Interviewer: What is the target, and where is its site?

Designer: It is a secreted protein, or possibly one domain of it. The site is a largely hydrophobic stretch of strands and neighboring loops. Every structure and outcome here is a computational prediction, not an assay result.

Interviewer: The target sequence is MPSARHALLAAGLTTAATVATLGLAPGAAVAAPTSTPTISVDWFGTTEPHAHTATVRGRFACGAERGLAYIEVHLSQRARRTSVTGFGFGVIGACTEGRTAGTWTATIPADQGRFRPGPATTIARLVVEPNSLTETTERVRLRPRCARP

The starting minibinder, 63 residues long, is SEERERIKAEMREELFEEIRELVEEMDEILRRGEGNPDDEFHRALDELDQRILKVLYRMYALQ

Here is the predicted structure of the unmutated complex.
Amino acid sequence: MPSARHALLAAGLTTAATVATLGLAPGAAVAAPTSTPTISVDWFGTTEPHAHTATVRGRFACGAERGLAYIEVHLSQRARRTSVTGFGFGVIGACTEGRTAGTWTATIPADQGRFRPGPATTIARLVVEPNSLTETTERVRLRPRCARP
Amino acid sequence: SEERERIKAEMREELFEEIRELVEEMDEILRRGEGNPDDEFHRALDELDQRILKVLYRMYALQ
């Protein structure tokens, strides 16, 4: 599974459809320095029914916070009279002067049962030690991950 | 009890130090492979991600 650190390296390279002009590439590293950290969750994730997991992902920005950093992820899905929940982490390493933003991915094992295709709720918390916590709650749509590993 | 909570806090501090060391190792790997990310580079980062995940789960269990 590619980590957020690999995605950061890939995101440093931009391929414009036309001409590679200007010093800054379109969608270049959004290391815009704001004082407040941010976190977002992509609209789509996947389910791995045979492994009883789901994968969600998103983006983060450290703002002015520096230190050890990671994402806590709670995933829940309600169906009829039951719910499926799980907890996992997105590893990002640290917020440093050289890395203040990027992407994250978390693989969430179900506490019991299985996540299914369809809507689910994600609570993602960006933690930057010692005292920074930034939370978002987002709906995601889980898609089946079939055919290939 | 108060003693149990104190022990948990000490264990969490040790785990935080372990993660800090792992992150420093990660930064070194990233610097070393910056111009030439080969298969060893990717394997090393994947292994380190798994080690960090294990420590994070242990810290969470101590809450």

The first round pairs binder replacements V23L and L45N. V23, in helix 1, touches target L68 and G93; L45, in helix 2, touches target H6. Tighter, looser or the same?

Designer: Far looser, by prediction, with no reliable pose. Leucine may crowd the target loop, but neither replacement can be blamed separately.

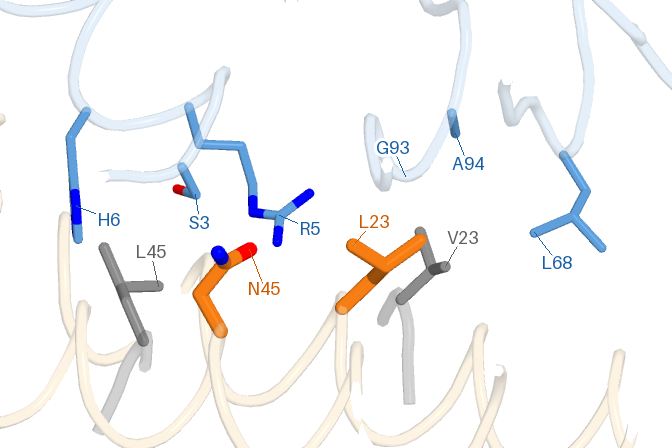
V23L and L45N overlaid on the earlier pose near target H6, L68 and G93, with old side chains gray, new ones orange and target residues blue. Here and below, any dashes link polar atoms that lie close in one sampled model; the description keeps to bonds found in a majority of the models.

Interviewer: Binder Y57, in helix 2, rests on target G88 and F89. Would Y57E mature affinity?

Designer: No, predicted affinity erodes sharply, and no convincing pose emerges. A carboxylate probably suits this hydrophobic strand poorly.

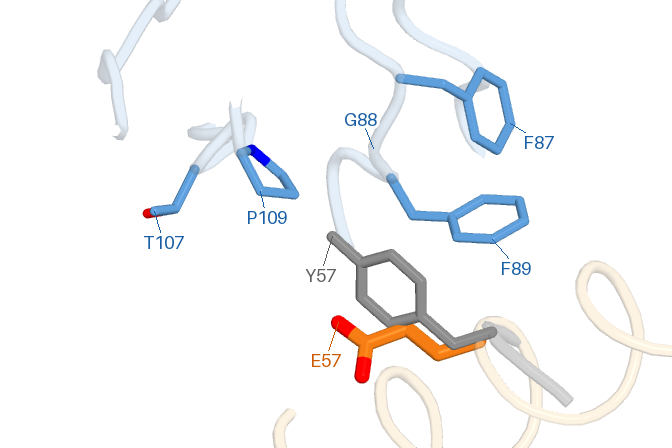
Y57E beside target F87, G88 and F89.

Interviewer: Binder M26, in helix 1, lies against target R5. Is binding lost with M26R?

Designer: No, a large gain is predicted, making this the reference, our best design so far. Arginine packs against target V91 and hydrogen-bonds to the I92 backbone, which may outweigh the like charge of target R99 nearby.

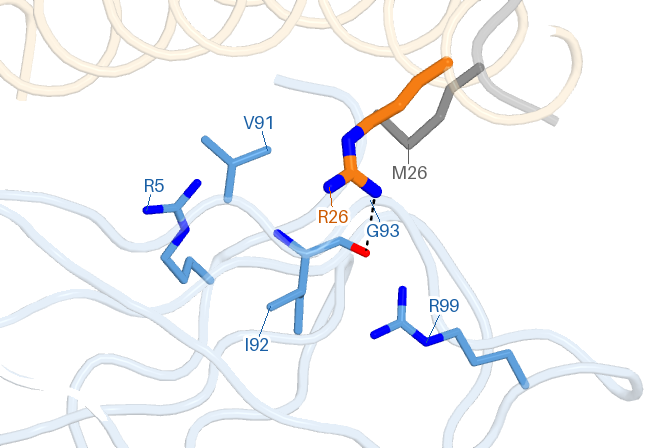
M26R with target R5, V91, I92 and R99.

Interviewer: Binder Y60, in helix 2, contacts target F87 and F89. Does Y60N bind better?

Designer: No, modelled binding stays about the same, so tyrosine remains. Asparagine reaches both residues, suggesting the ring is dispensable.

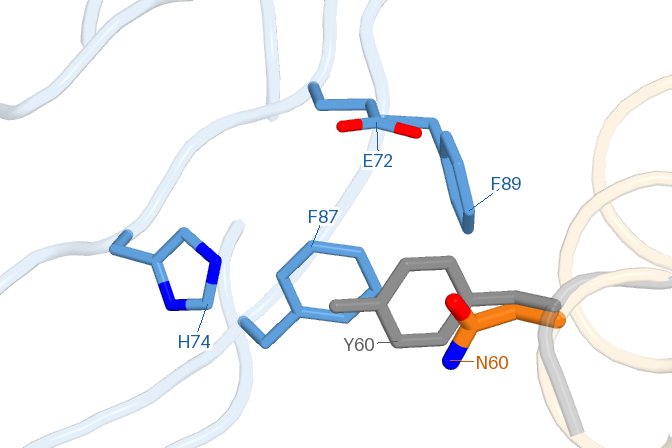
Y60N beside target F87 and F89.

Interviewer: Back to binder V23, against target L68 and G93. Is V23W stronger, weaker or unchanged?

Designer: Much weaker, as computed. Tryptophan meets target V91, I92 and G93 in a shifted pose. Binder R26 loses its backbone hydrogen bond, and binder Y57 trades target G88 for F87. The ring is probably too bulky for the original fit.

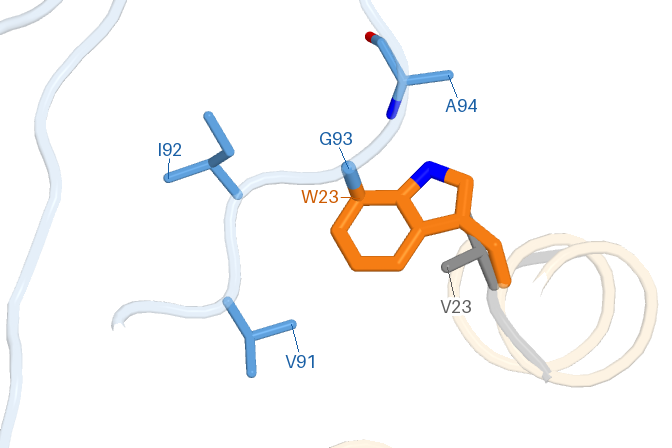
V23W near target V91, I92 and G93, with the old binder overlaid on the new pose.

Interviewer: And your verdict on V23S, replacing that same valine beside target L68 and G93?

Designer: About the same predicted binding, so valine stays. Serine touches target G93 and hydrogen-bonds to its backbone, perhaps compensating for lost hydrophobic contact.

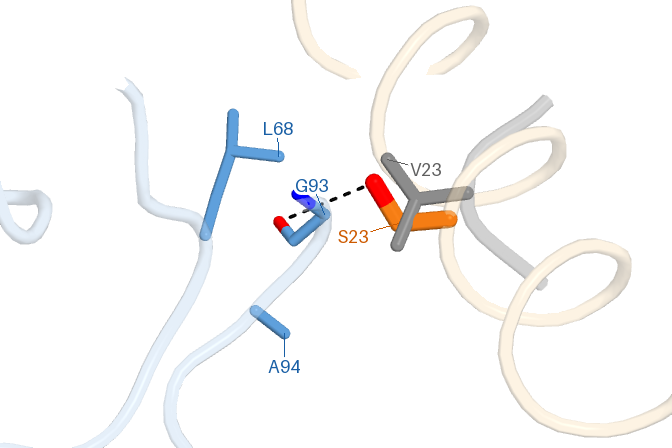
V23S with target L68, G93 and A94.

Interviewer: In the reference, binder D49 in helix 2 sits against target V91. Would D49E mature affinity?

Designer: No, computed affinity falls steeply. Glutamate only grazes V91, although binder M59 gains contact with target Y70. The charge is unchanged, so the extra length seems the likely problem.

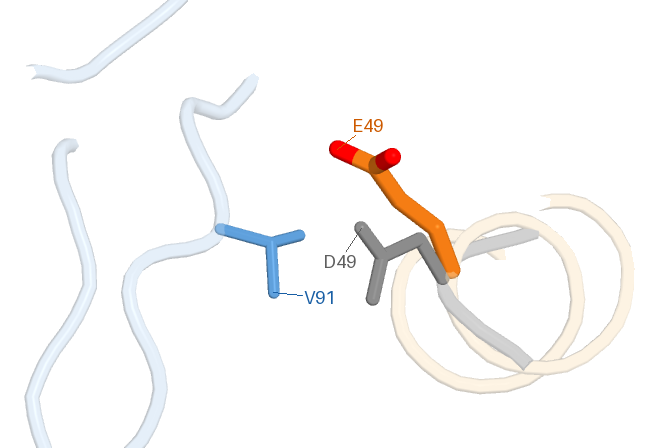
D49E beside target V91.

Interviewer: Binder R12, in helix 1, has no consistent target contact. Is binding lost with R12T?

Designer: No, it is predicted to be preserved. Threonine has no steady partner either, which probably explains it. Arginine stays.

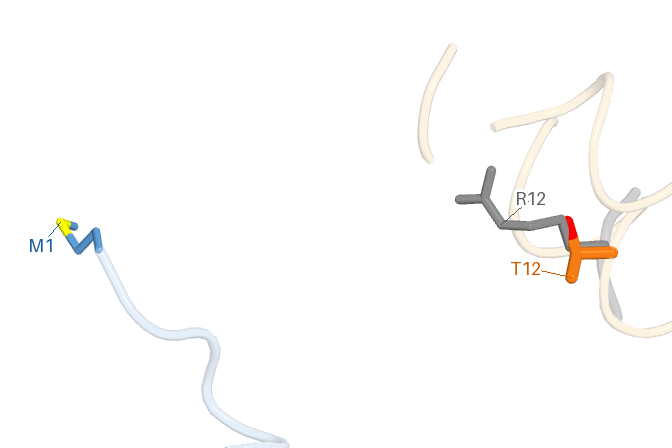
R12T with target M1.

Interviewer: This round combines L48V and L53I in binder helix 2. L48 makes no lasting contact, while L53 touches target F89 and V91. Does the pair bind better?

Designer: Yes, predicted binding goes up, and both enter the reference. V48 still lacks a partner, and I53 keeps leucine's. Binder Y57 swaps target G88 for F87, while binder Y60 loses target F89. Isoleucine's branching may fit better, but the two effects cannot be separated.

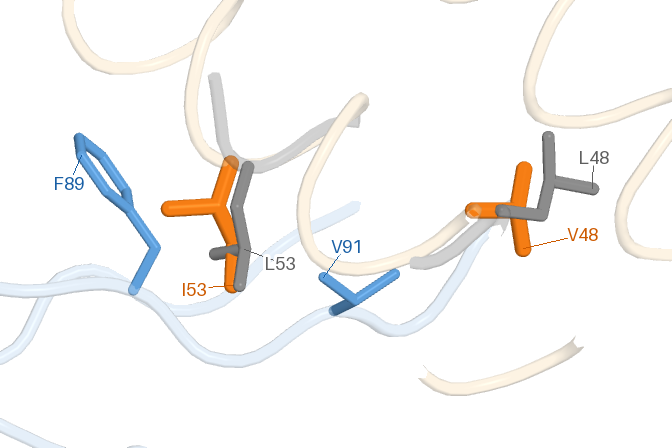
L48V and L53I with target F89 and V91.

Interviewer: Binder D49 still touches target V91. Which bin for D49G: stronger, weaker or no change?

Designer: Far weaker, by prediction, with no dependable pose. Glycine removes the side chain and may also loosen the helix.

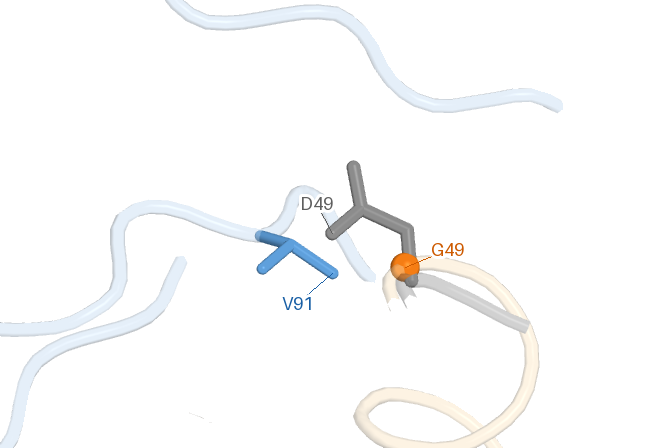
D49G overlaid on the earlier pose near target V91.

Interviewer: Binder R26 contacts target V91 and hydrogen-bonds to the I92 backbone. Is R26F tighter, looser or the same?

Designer: Much looser in the model. Phenylalanine lies against target V91, I92 and G93, but its ring cannot donate that hydrogen bond, and binder I53 loses target F89. Hydrophobic contact alone seems a poor substitute for arginine.

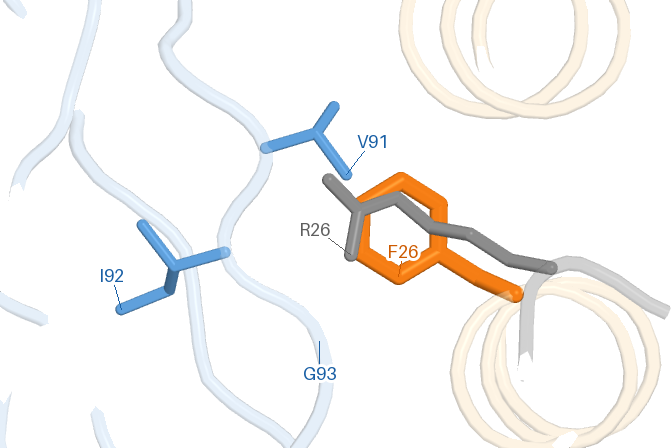
R26F beside target V91, I92 and G93.

Interviewer: Binder F16, in helix 1, meets target L68 and E129. Would F16L count as affinity maturation?

Designer: Yes, predicted affinity improves, and this becomes the reference. Leucine keeps only the E129 contact, binder R12 gains a salt bridge to E129, and binder R26 sits near target R99 again. The smaller side chain may make room for that bridge.

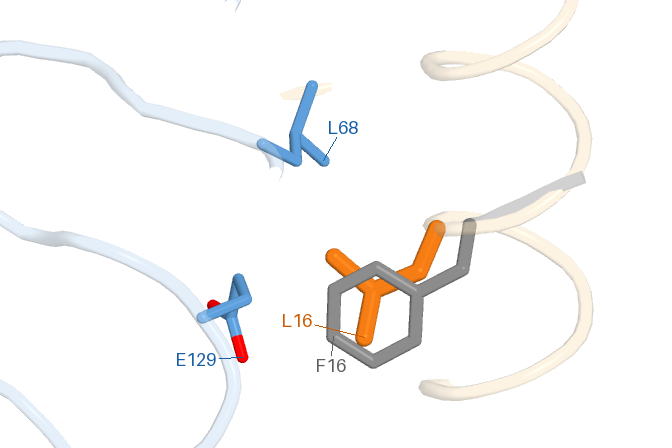
F16L with target L68 and E129.

Interviewer: Binder I19, also in helix 1, leans on target L68. Does I19A cost binding?

Designer: No, computed binding holds about level, and isoleucine stays. Alanine still reaches L68, so bulk seems unnecessary here. Binder R26 also moves away from target R99.

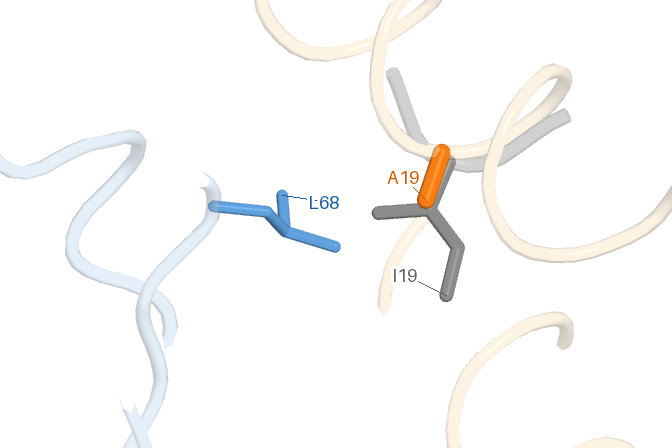
I19A beside target L68.

Interviewer: Take binder D49 again, against target V91. Does D49F improve binding?

Designer: No, it is expected to bind worse. Phenylalanine touches V91 and binder R20 gains target L68, but binder R26 loses V91. The ring may displace that arginine.

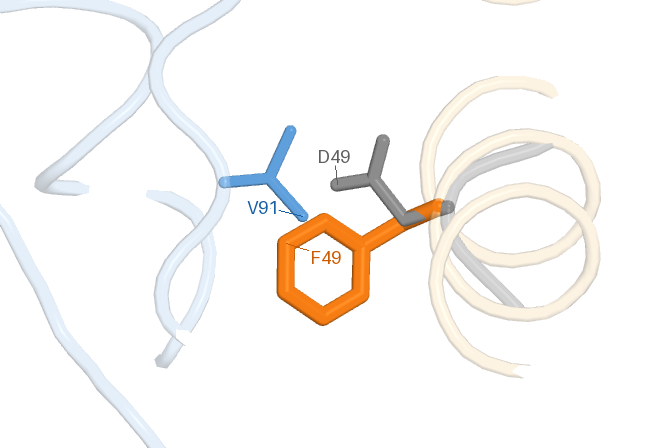
D49F near target V91, with the old binder overlaid on the new pose.

Interviewer: Binder Y57 now hydrogen-bonds to the target's F87 backbone and rests on F89. Is Y57L stronger, weaker or unchanged?

Designer: Essentially unchanged in prediction, so tyrosine remains. Leucine keeps the F89 contact, suggesting that packing matters more than the hydrogen bond.

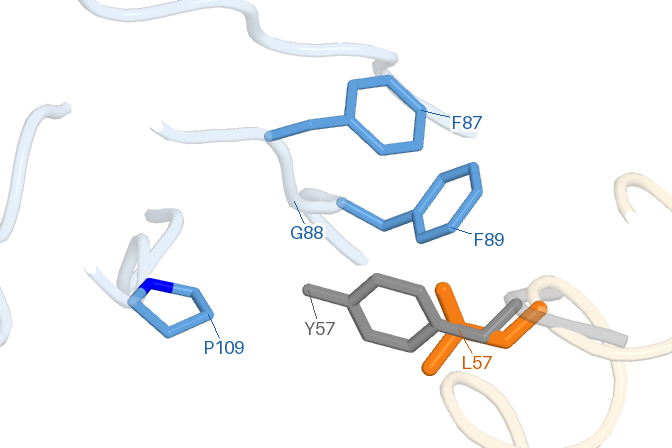
Y57L with target F87, G88 and F89.

Interviewer: Now I52W with Y57I, both in binder helix 2. I52 touches target V91, and Y57 engages target F87 and F89. Your verdict?

Designer: Far looser, as modelled. Tryptophan spans target Y70, V91 and G93, while isoleucine keeps F89. Binder Y60 gains packing and a hydrogen bond with target Y70, and binder R20 reaches target L68. These added contacts don't explain the loss. Since leucine is tolerated at 57, tryptophan's bulk is a suspect, but neither replacement is isolated.

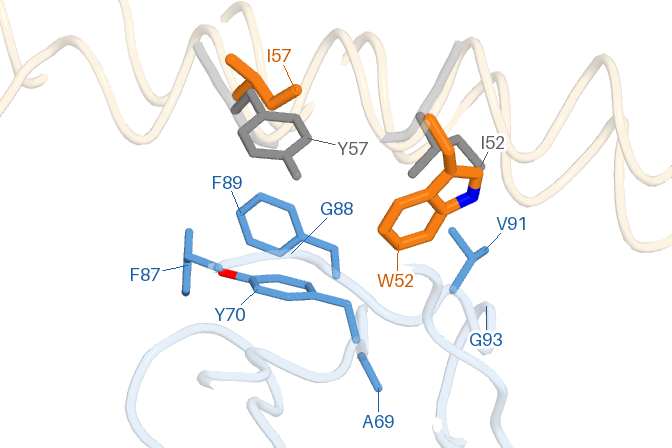
I52W and Y57I with target Y70, F87, F89, V91 and G93.

Interviewer: In the current reference, binder R26 touches target V91, close to R99. Would R26F mature affinity in this setting?

Designer: No, predicted affinity erodes again. The pose shifts, phenylalanine meets target L9, and binder I53 once more loses target F89. Arginine may help keep both helices seated.

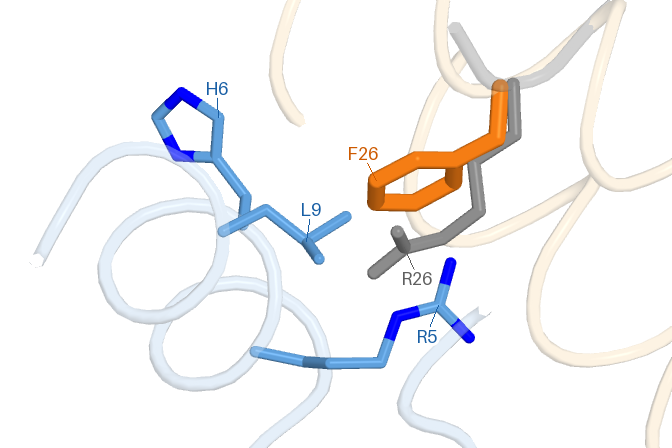
R26F near target R5, H6 and L9, with the old binder overlaid on the new pose.

Interviewer: Which design ranks best overall?

Designer: The one carrying F16L, M26R, L48V and L53I. It is predicted to bind far better than the start, with a confidently modelled interface. Its sequence is SEERERIKAEMREELLEEIRELVEERDEILRRGEGNPDDEFHRALDEVDQRIIKVLYRMYALQ

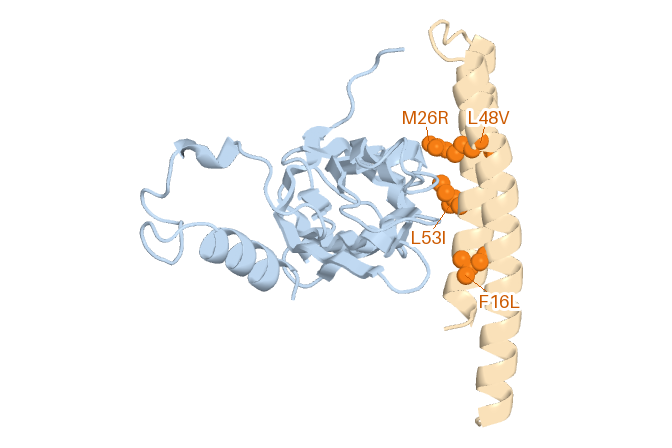
The final complex, with the target pale blue, the binder pale orange and side chains differing from the start as orange spheres.

Interviewer: So what does this target want from a binder?

Designer: The predictions favor a hydrophobic face on helix 2, with binder I52, I53, L56 and Y57 covering target Y70, F89 and V91. The support for I53 comes only in combination with V48. Binder position 57 accepts tyrosine or leucine, and position 60 tyrosine or asparagine. At binder position 49, beside target V91, aspartate outperforms glutamate, glycine and phenylalanine.

On helix 1, they favor arginine at 26 against target V91, and leucine at 16, alongside a salt bridge from binder R12 to target E129. Binder position 23 suits a small residue such as valine or serine, while 19 takes isoleucine or alanine. They disfavor tryptophan at 23, phenylalanine at 26 and glutamate at 57, as well as V23L with L45N and I52W with Y57I.